The target was a DUF4252 domain-containing protein from Bacteroidota, and the sequence used may represent only one domain of it. The binding site was a surface of strands and adjoining loops, mixing hydrophobic, polar and charged side chains. All structures and outcomes described here were predicted computationally, and none was verified by experiment.

Target sequence: MAKTIFTLLIILTGFNTLNCKRPMNHAQEFEEIYYEASSRGYFLSISINPEDLKIIKERGGDVVTSVLNENERDELHTVLNQIDLKTLSDLEAPSTKSTFDGAHMAFLRVSVPEQAFESQIFDHGNPPKKIEPLVRLILNLANVD

Starting design, a 68-residue minibinder: SLEEEYARKGRVLERLARKLGEAAAEEGPEGAIASMSPSFWKQVPYALDMYAYLREEIEAQRRRQQQQ

This is the structural model for those sequences.
């Protein structure tokens, strides 16, 4: 019957719609990944956008710009996508008994279109475990030990 | 800039104060103090010290610019 053939064409068109192409999977697009560590005598900021990173190693110091290569961008996206940004502000800093006095105050901020997520303050070098891979990668990209 | 860093430290202080105030409203002051982590109590003096320090640095910068 013509109705059966027509139904099969509708189903086939729905299954094989080249027009139902989803946009590229950008589970987490970012506009900026920002890391800052500071105390009275110390300032470090690292700002990463999709194309480059900007590093300042002294309060009022010069901006050093580096360009991310394709592998570095891919690794950054992979690590970023493993983090639940909605929980970022809820992550508690590790125990205060693990570091020397004079630790610098650090935080991570991730900006995406129309919103931003910011961590609580933690000791520089001792981030919450769930963001440790991202923080370590940020510091490595900026050549900071 | 110093002004941007100062504003960021101010927002940190506001978040810490809000967290403590919300806990106090919910559990009373003793309950709020007991519910804050050691990390919270470490953050408070850092944020206060940095806020005051940056305010002084901004004033010092303004004085130097006025002398030029």
């Amino acid at each position: 019957m013509a109705k059966t053939i027509f139904t099969l064409l509708i189903i086939l068109t729905g299954f094989n719609t080249l027009n139902c192409k989803r946009p590229m999977n950008h589970a987490q697009e970012f506009e900026e990944i920002y890391y800052e560590a500071s105390s009275r005598g110390y300032f470090l900021s690292i700002s990463i956008n999709p194309e480059d990173l900007k590093i300042i190693k002294e309060r009022g110091g010069d901006v050093v710009t580096s360009v991310l290569n394709e592998n570095e961008r891919d690794e950054l996206h992979t690590v970023l996508n493993q983090i639940d940004l909605k929980t970022l502000s809820d992550l508690e800093a590790p125990s205060t008994k693990s570091t020397f006095d004079g630790a610098h105050m650090a935080f991570l901020r991730v900006s995406v279109p129309e919103q931003a997520f910011e961590s609580q303050i933690f000791d520089h070098g001792n981030p919450p475990k769930k963001i440790e891979p991202l923080v370590r990668l940020i510091l490595n990209l900026a050549n900071v030990d | 800039s110093l002004e941007e860093e100062y504003a960021r430290k101010g927002r940190v202080l506001e978040r810490l104060a809000r967290k403590l105030g919300e806990a106090a409203a919910e559990e009373g002051p003793e309950g709020a103090i007991a519910s804050m982590s050691p990390s919270f109590w470490k953050q408070v003096p850092y944020a206060l010290d940095m806020y005051a320090y940056l305010r002084e640095e901004i004033e010092a910068q303004r004085r130097r610019q006025q002398q030029q």

The binder met the target mainly through helices 1 and 3. Helix 1 lay against the target's Glu36, Phe43, Arg59, Glu118 and Ile121, while helix 3 ran from the target's Asp123 past Met105 to Arg40. Each design made one replacement in the reference, meaning the best design up to that point, and was compared with it.

The first replacement, Y46H in helix 3, was predicted to be deleterious. Histidine rested against the target's Met105 just as tyrosine had, but its smaller ring probably covered this hydrophobic side chain less well. The binder's Arg8 also lost its hydrogen bond to the target's Tyr34.

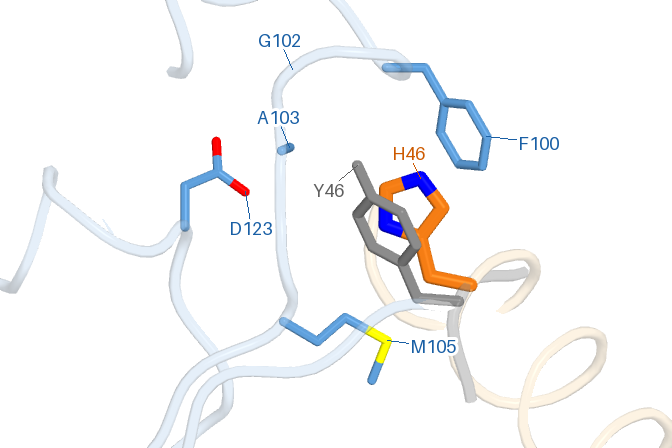
Y46H near the target's Met105 and Asp123, with the old side chain in gray, the new one in orange and target residues in blue. Each close-up shows one of several predicted models, with close polar atoms joined by dashes; only those that persist from model to model count as bonds in the text.

With Y53F, further along helix 3, predicted affinity increased. Tyrosine had lain against the target's Arg40 and hydrogen-bonded to its backbone, and phenylalanine kept only the packing. An aromatic face is a good partner for arginine, and the hydroxyl may not have repaid the cost of leaving water. This design became the reference.

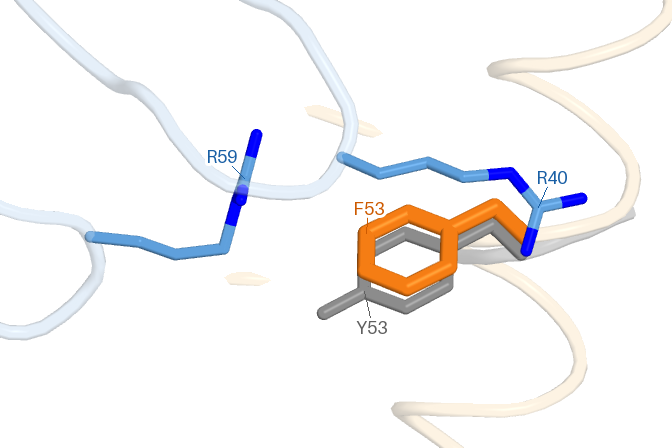
Y53F beside the target's Arg40 and Arg59.

F53E was predicted to be severely damaging. The binder could no longer be placed reliably on the target, so there were no new contacts to read. A carboxylate might seem a natural match for the target's Arg40, but it evidently could not stand in for the ring.

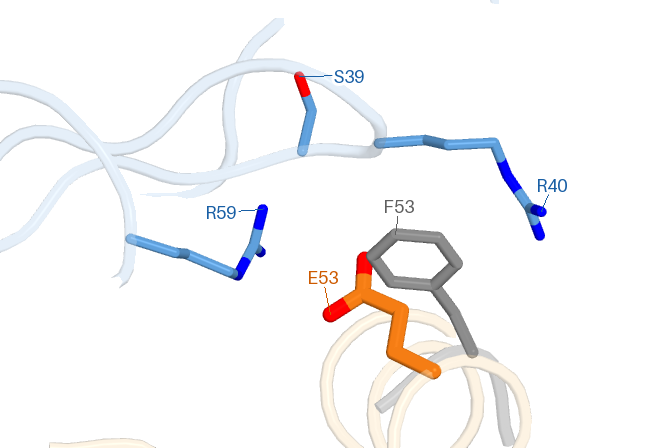
F53E with the target's Ser39, Arg40 and Arg59.

Predicted binding was also greatly reduced by F53L, which again left the binder's position uncertain. Leucine is hydrophobic but has no flat face, suggesting that shape mattered in the contact with the target's Arg40.

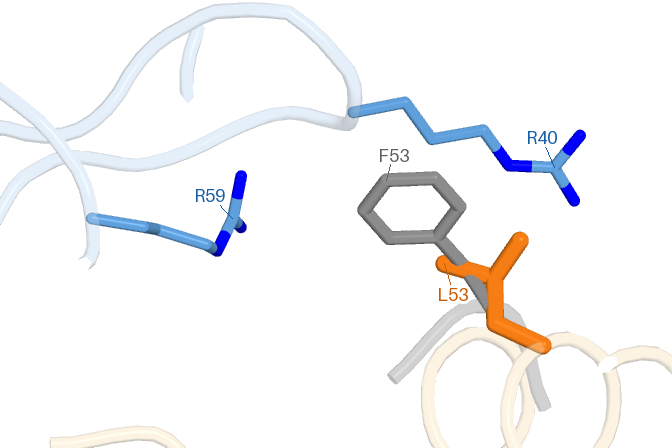
F53L near the target's Arg40 and Arg59.

P38Y, at the beginning of helix 3, was predicted to be neutral. Proline had made no consistent contact, whereas tyrosine reached the target's Ser95. Meanwhile the binder's Arg8 lost its packing and hydrogen bond with the target's Tyr34, which may have offset any gain. The reference kept its proline.

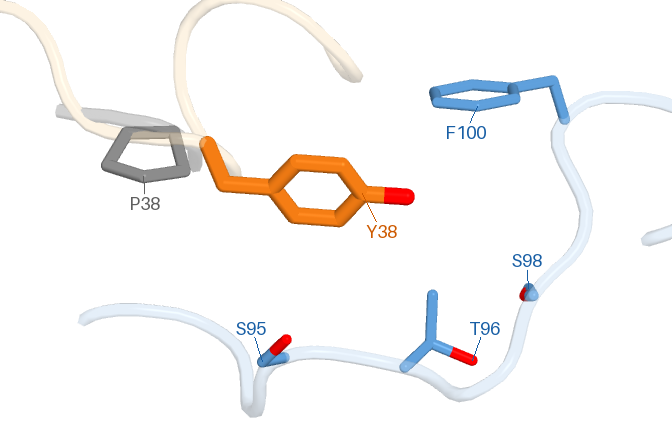
P38Y beside the target's Ser95, Thr96, Ser98 and Phe100.

The design carrying Q43M was predicted to bind more weakly. In helix 3 of the reference, Gln43 touched the target's Ile121 and hydrogen-bonded to both its backbone and the target's Gln120. Methionine packed against the target's Ile121 and Phe122 but made neither bond. New hydrogen bonds appeared elsewhere, from the binder's Lys19 to the target's Gln120 and from the binder's Ser39 to the backbone of the target's Pro94. They apparently did not make up for an amide suited to exposed backbone.

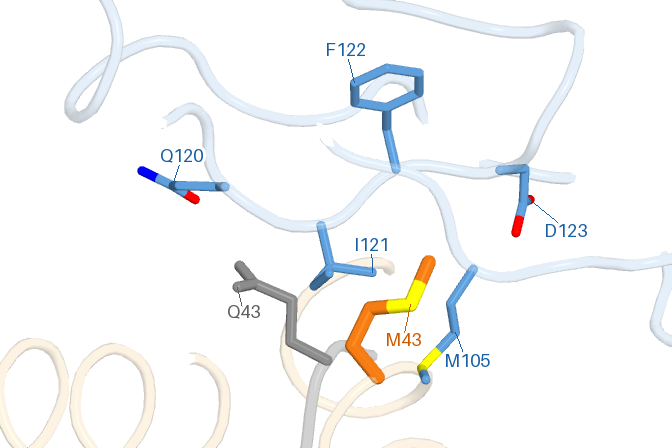
Q43M with the target's Gln120, Ile121 and Phe122.

V12L, in helix 1, decreased predicted affinity. Both side chains touched the target's Ile121, but with leucine the binder's Gln43 lost its bond to that residue's backbone, and the binder's Lys9 lost one to the target's Ser38. The longer side chain may have crowded a spot where valine already fitted.

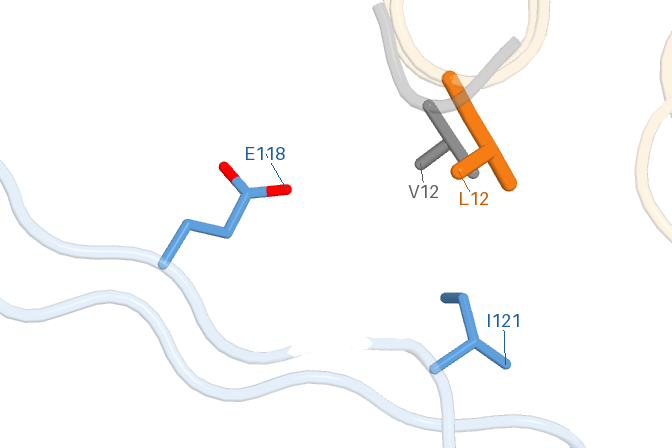
V12L next to the target's Glu118 and Ile121.

One helical turn earlier, R8M was predicted to be tolerated. Arginine had formed a salt bridge with the target's Glu36, as well as packing and hydrogen-bonding with Tyr34. Methionine lay instead against the target's Phe107 and Ile121. The binder's Glu5 gained contact with the target's Arg59, while the same two hydrogen bonds were lost as with V12L. Hydrophobic packing seemed roughly to balance the missing polar contacts, and the reference stayed as it was.

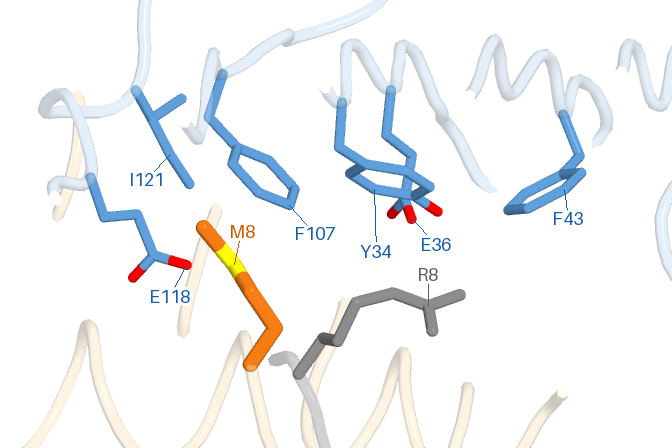
R8M among the target's Tyr34, Glu36, Phe107 and Ile121.

For M50T, predicted affinity fell sharply, and no dependable model of the complex emerged. From helix 3, methionine had spanned the target's Ser39, Arg40 and Met105. Threonine is short, branched and less favorable in a helix, and it probably could not fill that space.

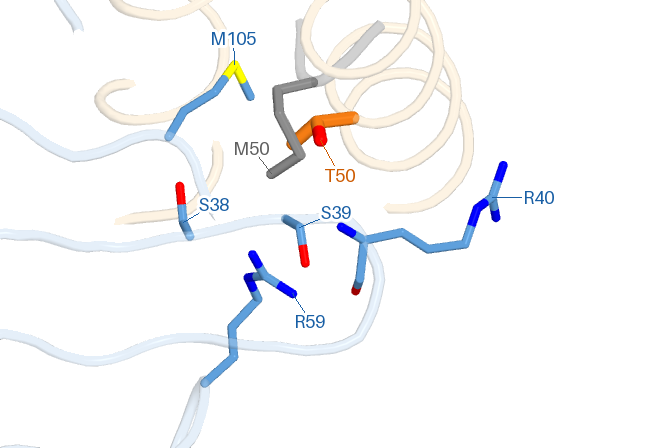
M50T with the target's Ser39, Arg40 and Met105.

P38F was predicted to be deleterious. Like tyrosine at this position, phenylalanine reached the target's Ser95, where proline had no lasting contact. The contacts did not explain the decline, but neither ring had brought a predicted benefit by touching this polar loop.

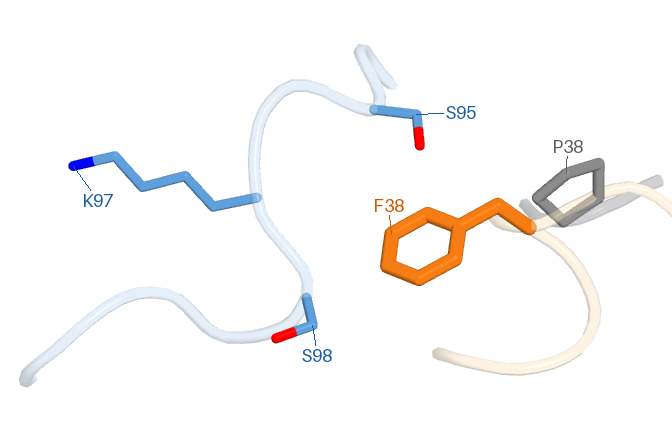
P38F near the target's Ser95, Lys97 and Ser98.

With R15H in helix 1, the binder was predicted to bind far more weakly. Arginine's salt bridge to the target's Glu118 gave way to a simple contact with the target's Gln120. Histidine is shorter and mostly uncharged at neutral pH, so the loss of the charge pair was the likely cause.

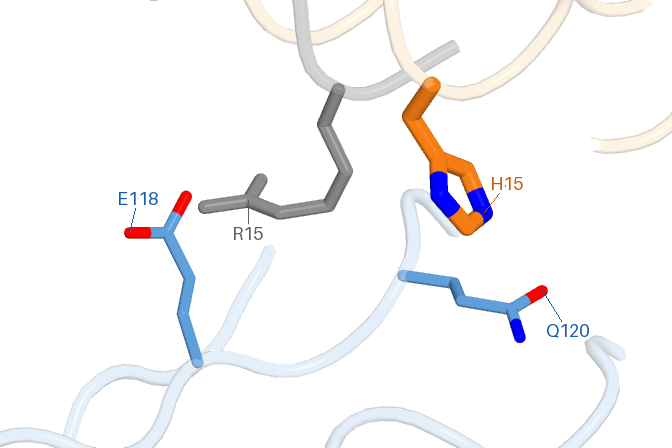
R15H with the target's Glu118 and Gln120.

Predicted binding was improved by P45A. Neither residue made a consistent contact with the target, and the binder's Ser37 even lost its hydrogen bond to the target's Glu92, so the contacts offered no explanation. Proline within a helix interrupts backbone hydrogen bonding, and alanine may have steadied helix 3 next to the binder's Tyr46. This design, with Phe53 and Ala45, became the reference.

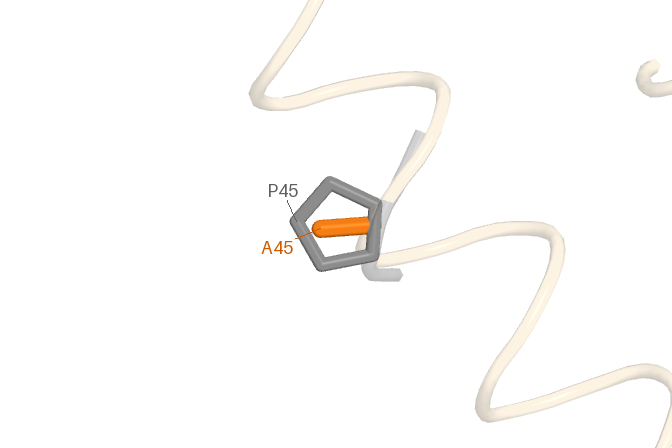
P45A, with the old binder superimposed on the new pose and no target residue close enough to be drawn.

E14S left predicted binding unchanged. This helix 1 position had no steady partner on the target as either glutamate or serine, so removing its charge apparently mattered little. The replacement was not kept.

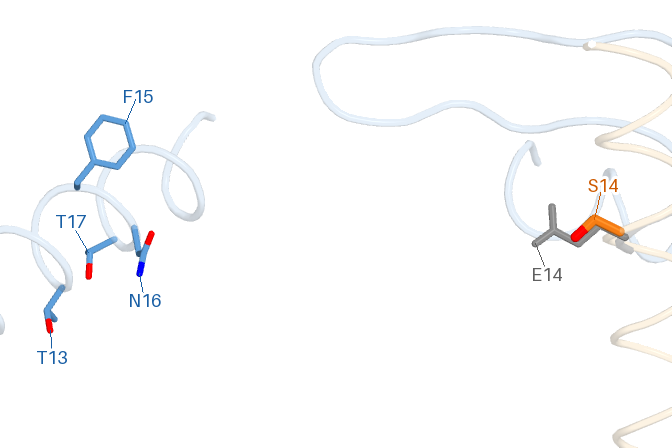
E14S with the target's Thr13, Phe15, Asn16 and Thr17.

F53D was predicted to be highly deleterious. As with glutamate, exchanging the ring that lay on the target's Arg40 for an acid left no reliable binding arrangement. The binder's Asp49 had been paired with that arginine from the start, so a second acid may have added repulsion while removing packing surface.

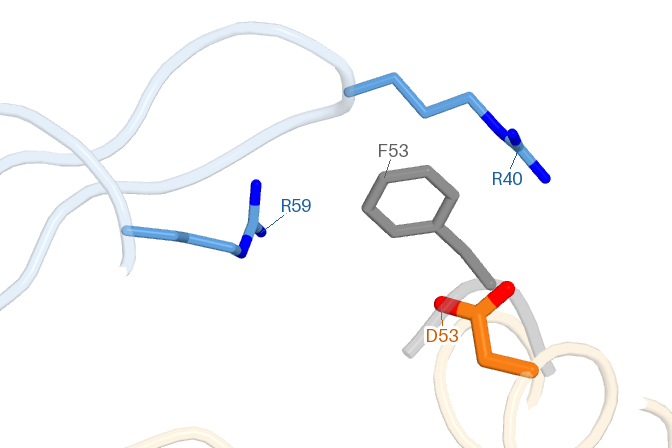
F53D beside the target's Arg40 and Arg59.

When F53L was repeated, now alongside Ala45, predicted affinity decreased, though less steeply than before. Leucine did touch the target's Arg40 this time, but the binder's Met50 lost contact with that residue, and the binder's Lys9 lost its bond to the target's Ser38. In both backgrounds, an aliphatic side chain appeared to be a poor substitute for the ring.

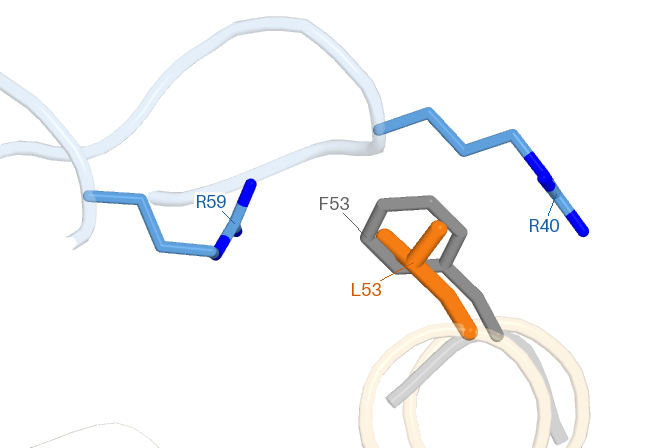
F53L in the Ala45 background, with the target's Arg40 and Arg59.

R8H was predicted to be advantageous. Arginine's contacts with the target's Tyr34 and Glu36 disappeared, and histidine instead leaned on the target's Phe107 and hydrogen-bonded to Glu118. The binder's Ser37 regained its bond to the target's Glu92, while the binder's Lys9 lost its bond to the target's Ser38. Methionine had also reached Phe107, without a predicted gain, so histidine's merit may have been to combine packing with a polar bond. His8 joined Phe53 and Ala45 in the new reference.

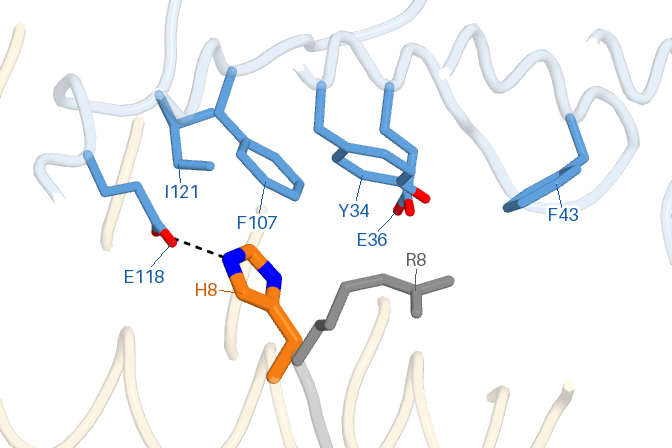
R8H among the target's Tyr34, Glu36, Phe107 and Glu118.

F53H was predicted to be neutral and was not adopted. Histidine preserved the packing against the target's Arg40 and added a hydrogen bond to its backbone, like the one the original tyrosine had made. A polar ring therefore seemed acceptable, although that bond again brought no evident advantage.

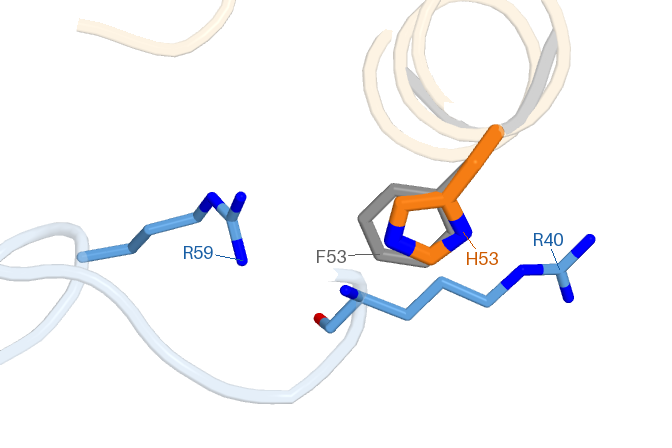
F53H near the target's Arg40 and Arg59.

Predicted affinity was likewise about the same with F53W. The larger ring stayed on the target's Arg40 and extended to Arg59, but the binder's Glu5 lost its own packing against that second arginine. One contact may simply have been traded for another, and phenylalanine remained in the reference.

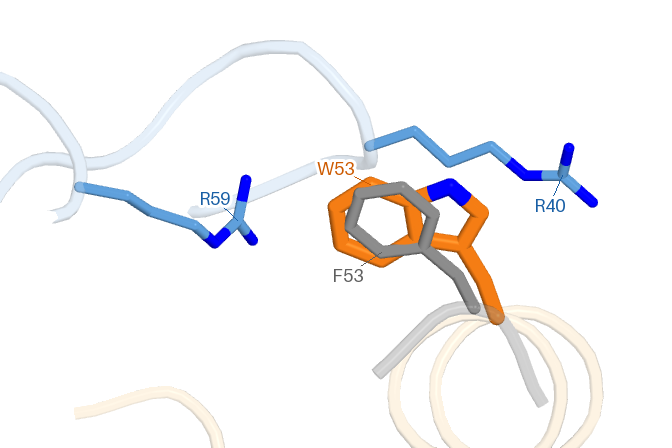
F53W with the target's Arg40 and Arg59.

Y46R was predicted to be damaging. In this reference, Tyr46 lay against the target's Met105 and Ile121 and hydrogen-bonded to both the side chain and the backbone of the target's Ser38. Arginine kept only the Met105 contact, adding a salt bridge to the target's Asp123 and a bond to the backbone of the target's His104.

The binder also shifted. Its Lys9 took over from its Lys42 in touching the target's Met105, and its Ser37 and Gln43 lost their bonds to the target's Glu92 and Ile121, respectively. Together with Y46H, this suggested that tyrosine's broad ring and outward-reaching hydroxyl helped to seat helix 3.

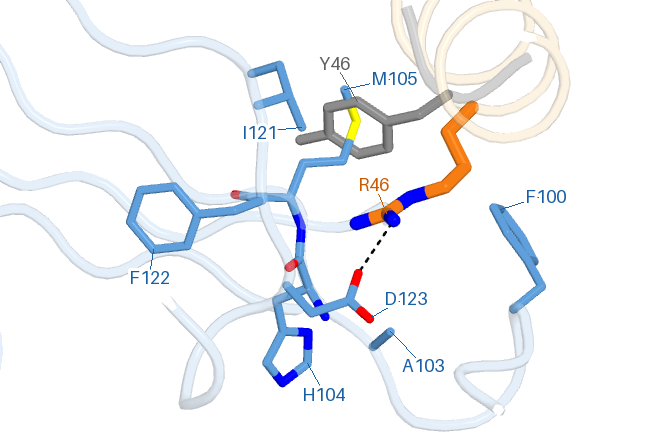
Y46R with the target's His104, Met105, Ile121 and Asp123.

The best design overall carried R8H, P45A and Y53F. It was predicted to bind much more tightly than the starting design, and its interface was modelled with confidence.

Final design: SLEEEYAHKGRVLERLARKLGEAAAEEGPEGAIASMSPSFWKQVAYALDMYAFLREEIEAQRRRQQQQ

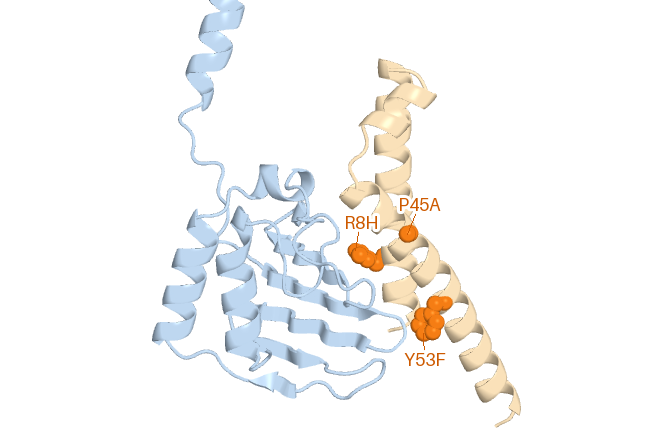
The whole final complex, with the target in pale blue, the binder in pale orange and the side chains that differ from the start as orange spheres.

On helix 3, the predictions favored an aromatic ring at position 53 against the target's Arg40, with phenylalanine, histidine and tryptophan about equal. They favored methionine at 50 to reach the target's Ser39 and Arg40, tyrosine at 46 between the target's Ser38, Met105 and Ile121, and glutamine at 43 to bond with the target's Gln120 and Ile121. Alanine was preferred to proline at 45, despite making no steady contact.

On helix 1, they favored a compact valine at 12 against the target's Ile121, arginine at 15 to pair with the target's Glu118, and histidine at 8 to engage both that glutamate and Phe107. Salt bridges from the binder's Glu5, Lys9, Lys42 and Asp49 to the target's Arg59, Glu36, Asp123 and Arg40, respectively, were present in both the starting and final designs, but were never tested by replacement.

The predictions argued most strongly against an acid or leucine at binder position 53, threonine at 50 and histidine at 15. They also disfavored histidine or arginine at 46, methionine at 43, leucine at 12 and phenylalanine at 38. Across this site, a side chain whose shape and chemistry matched its partners was favored over one that merely added a contact.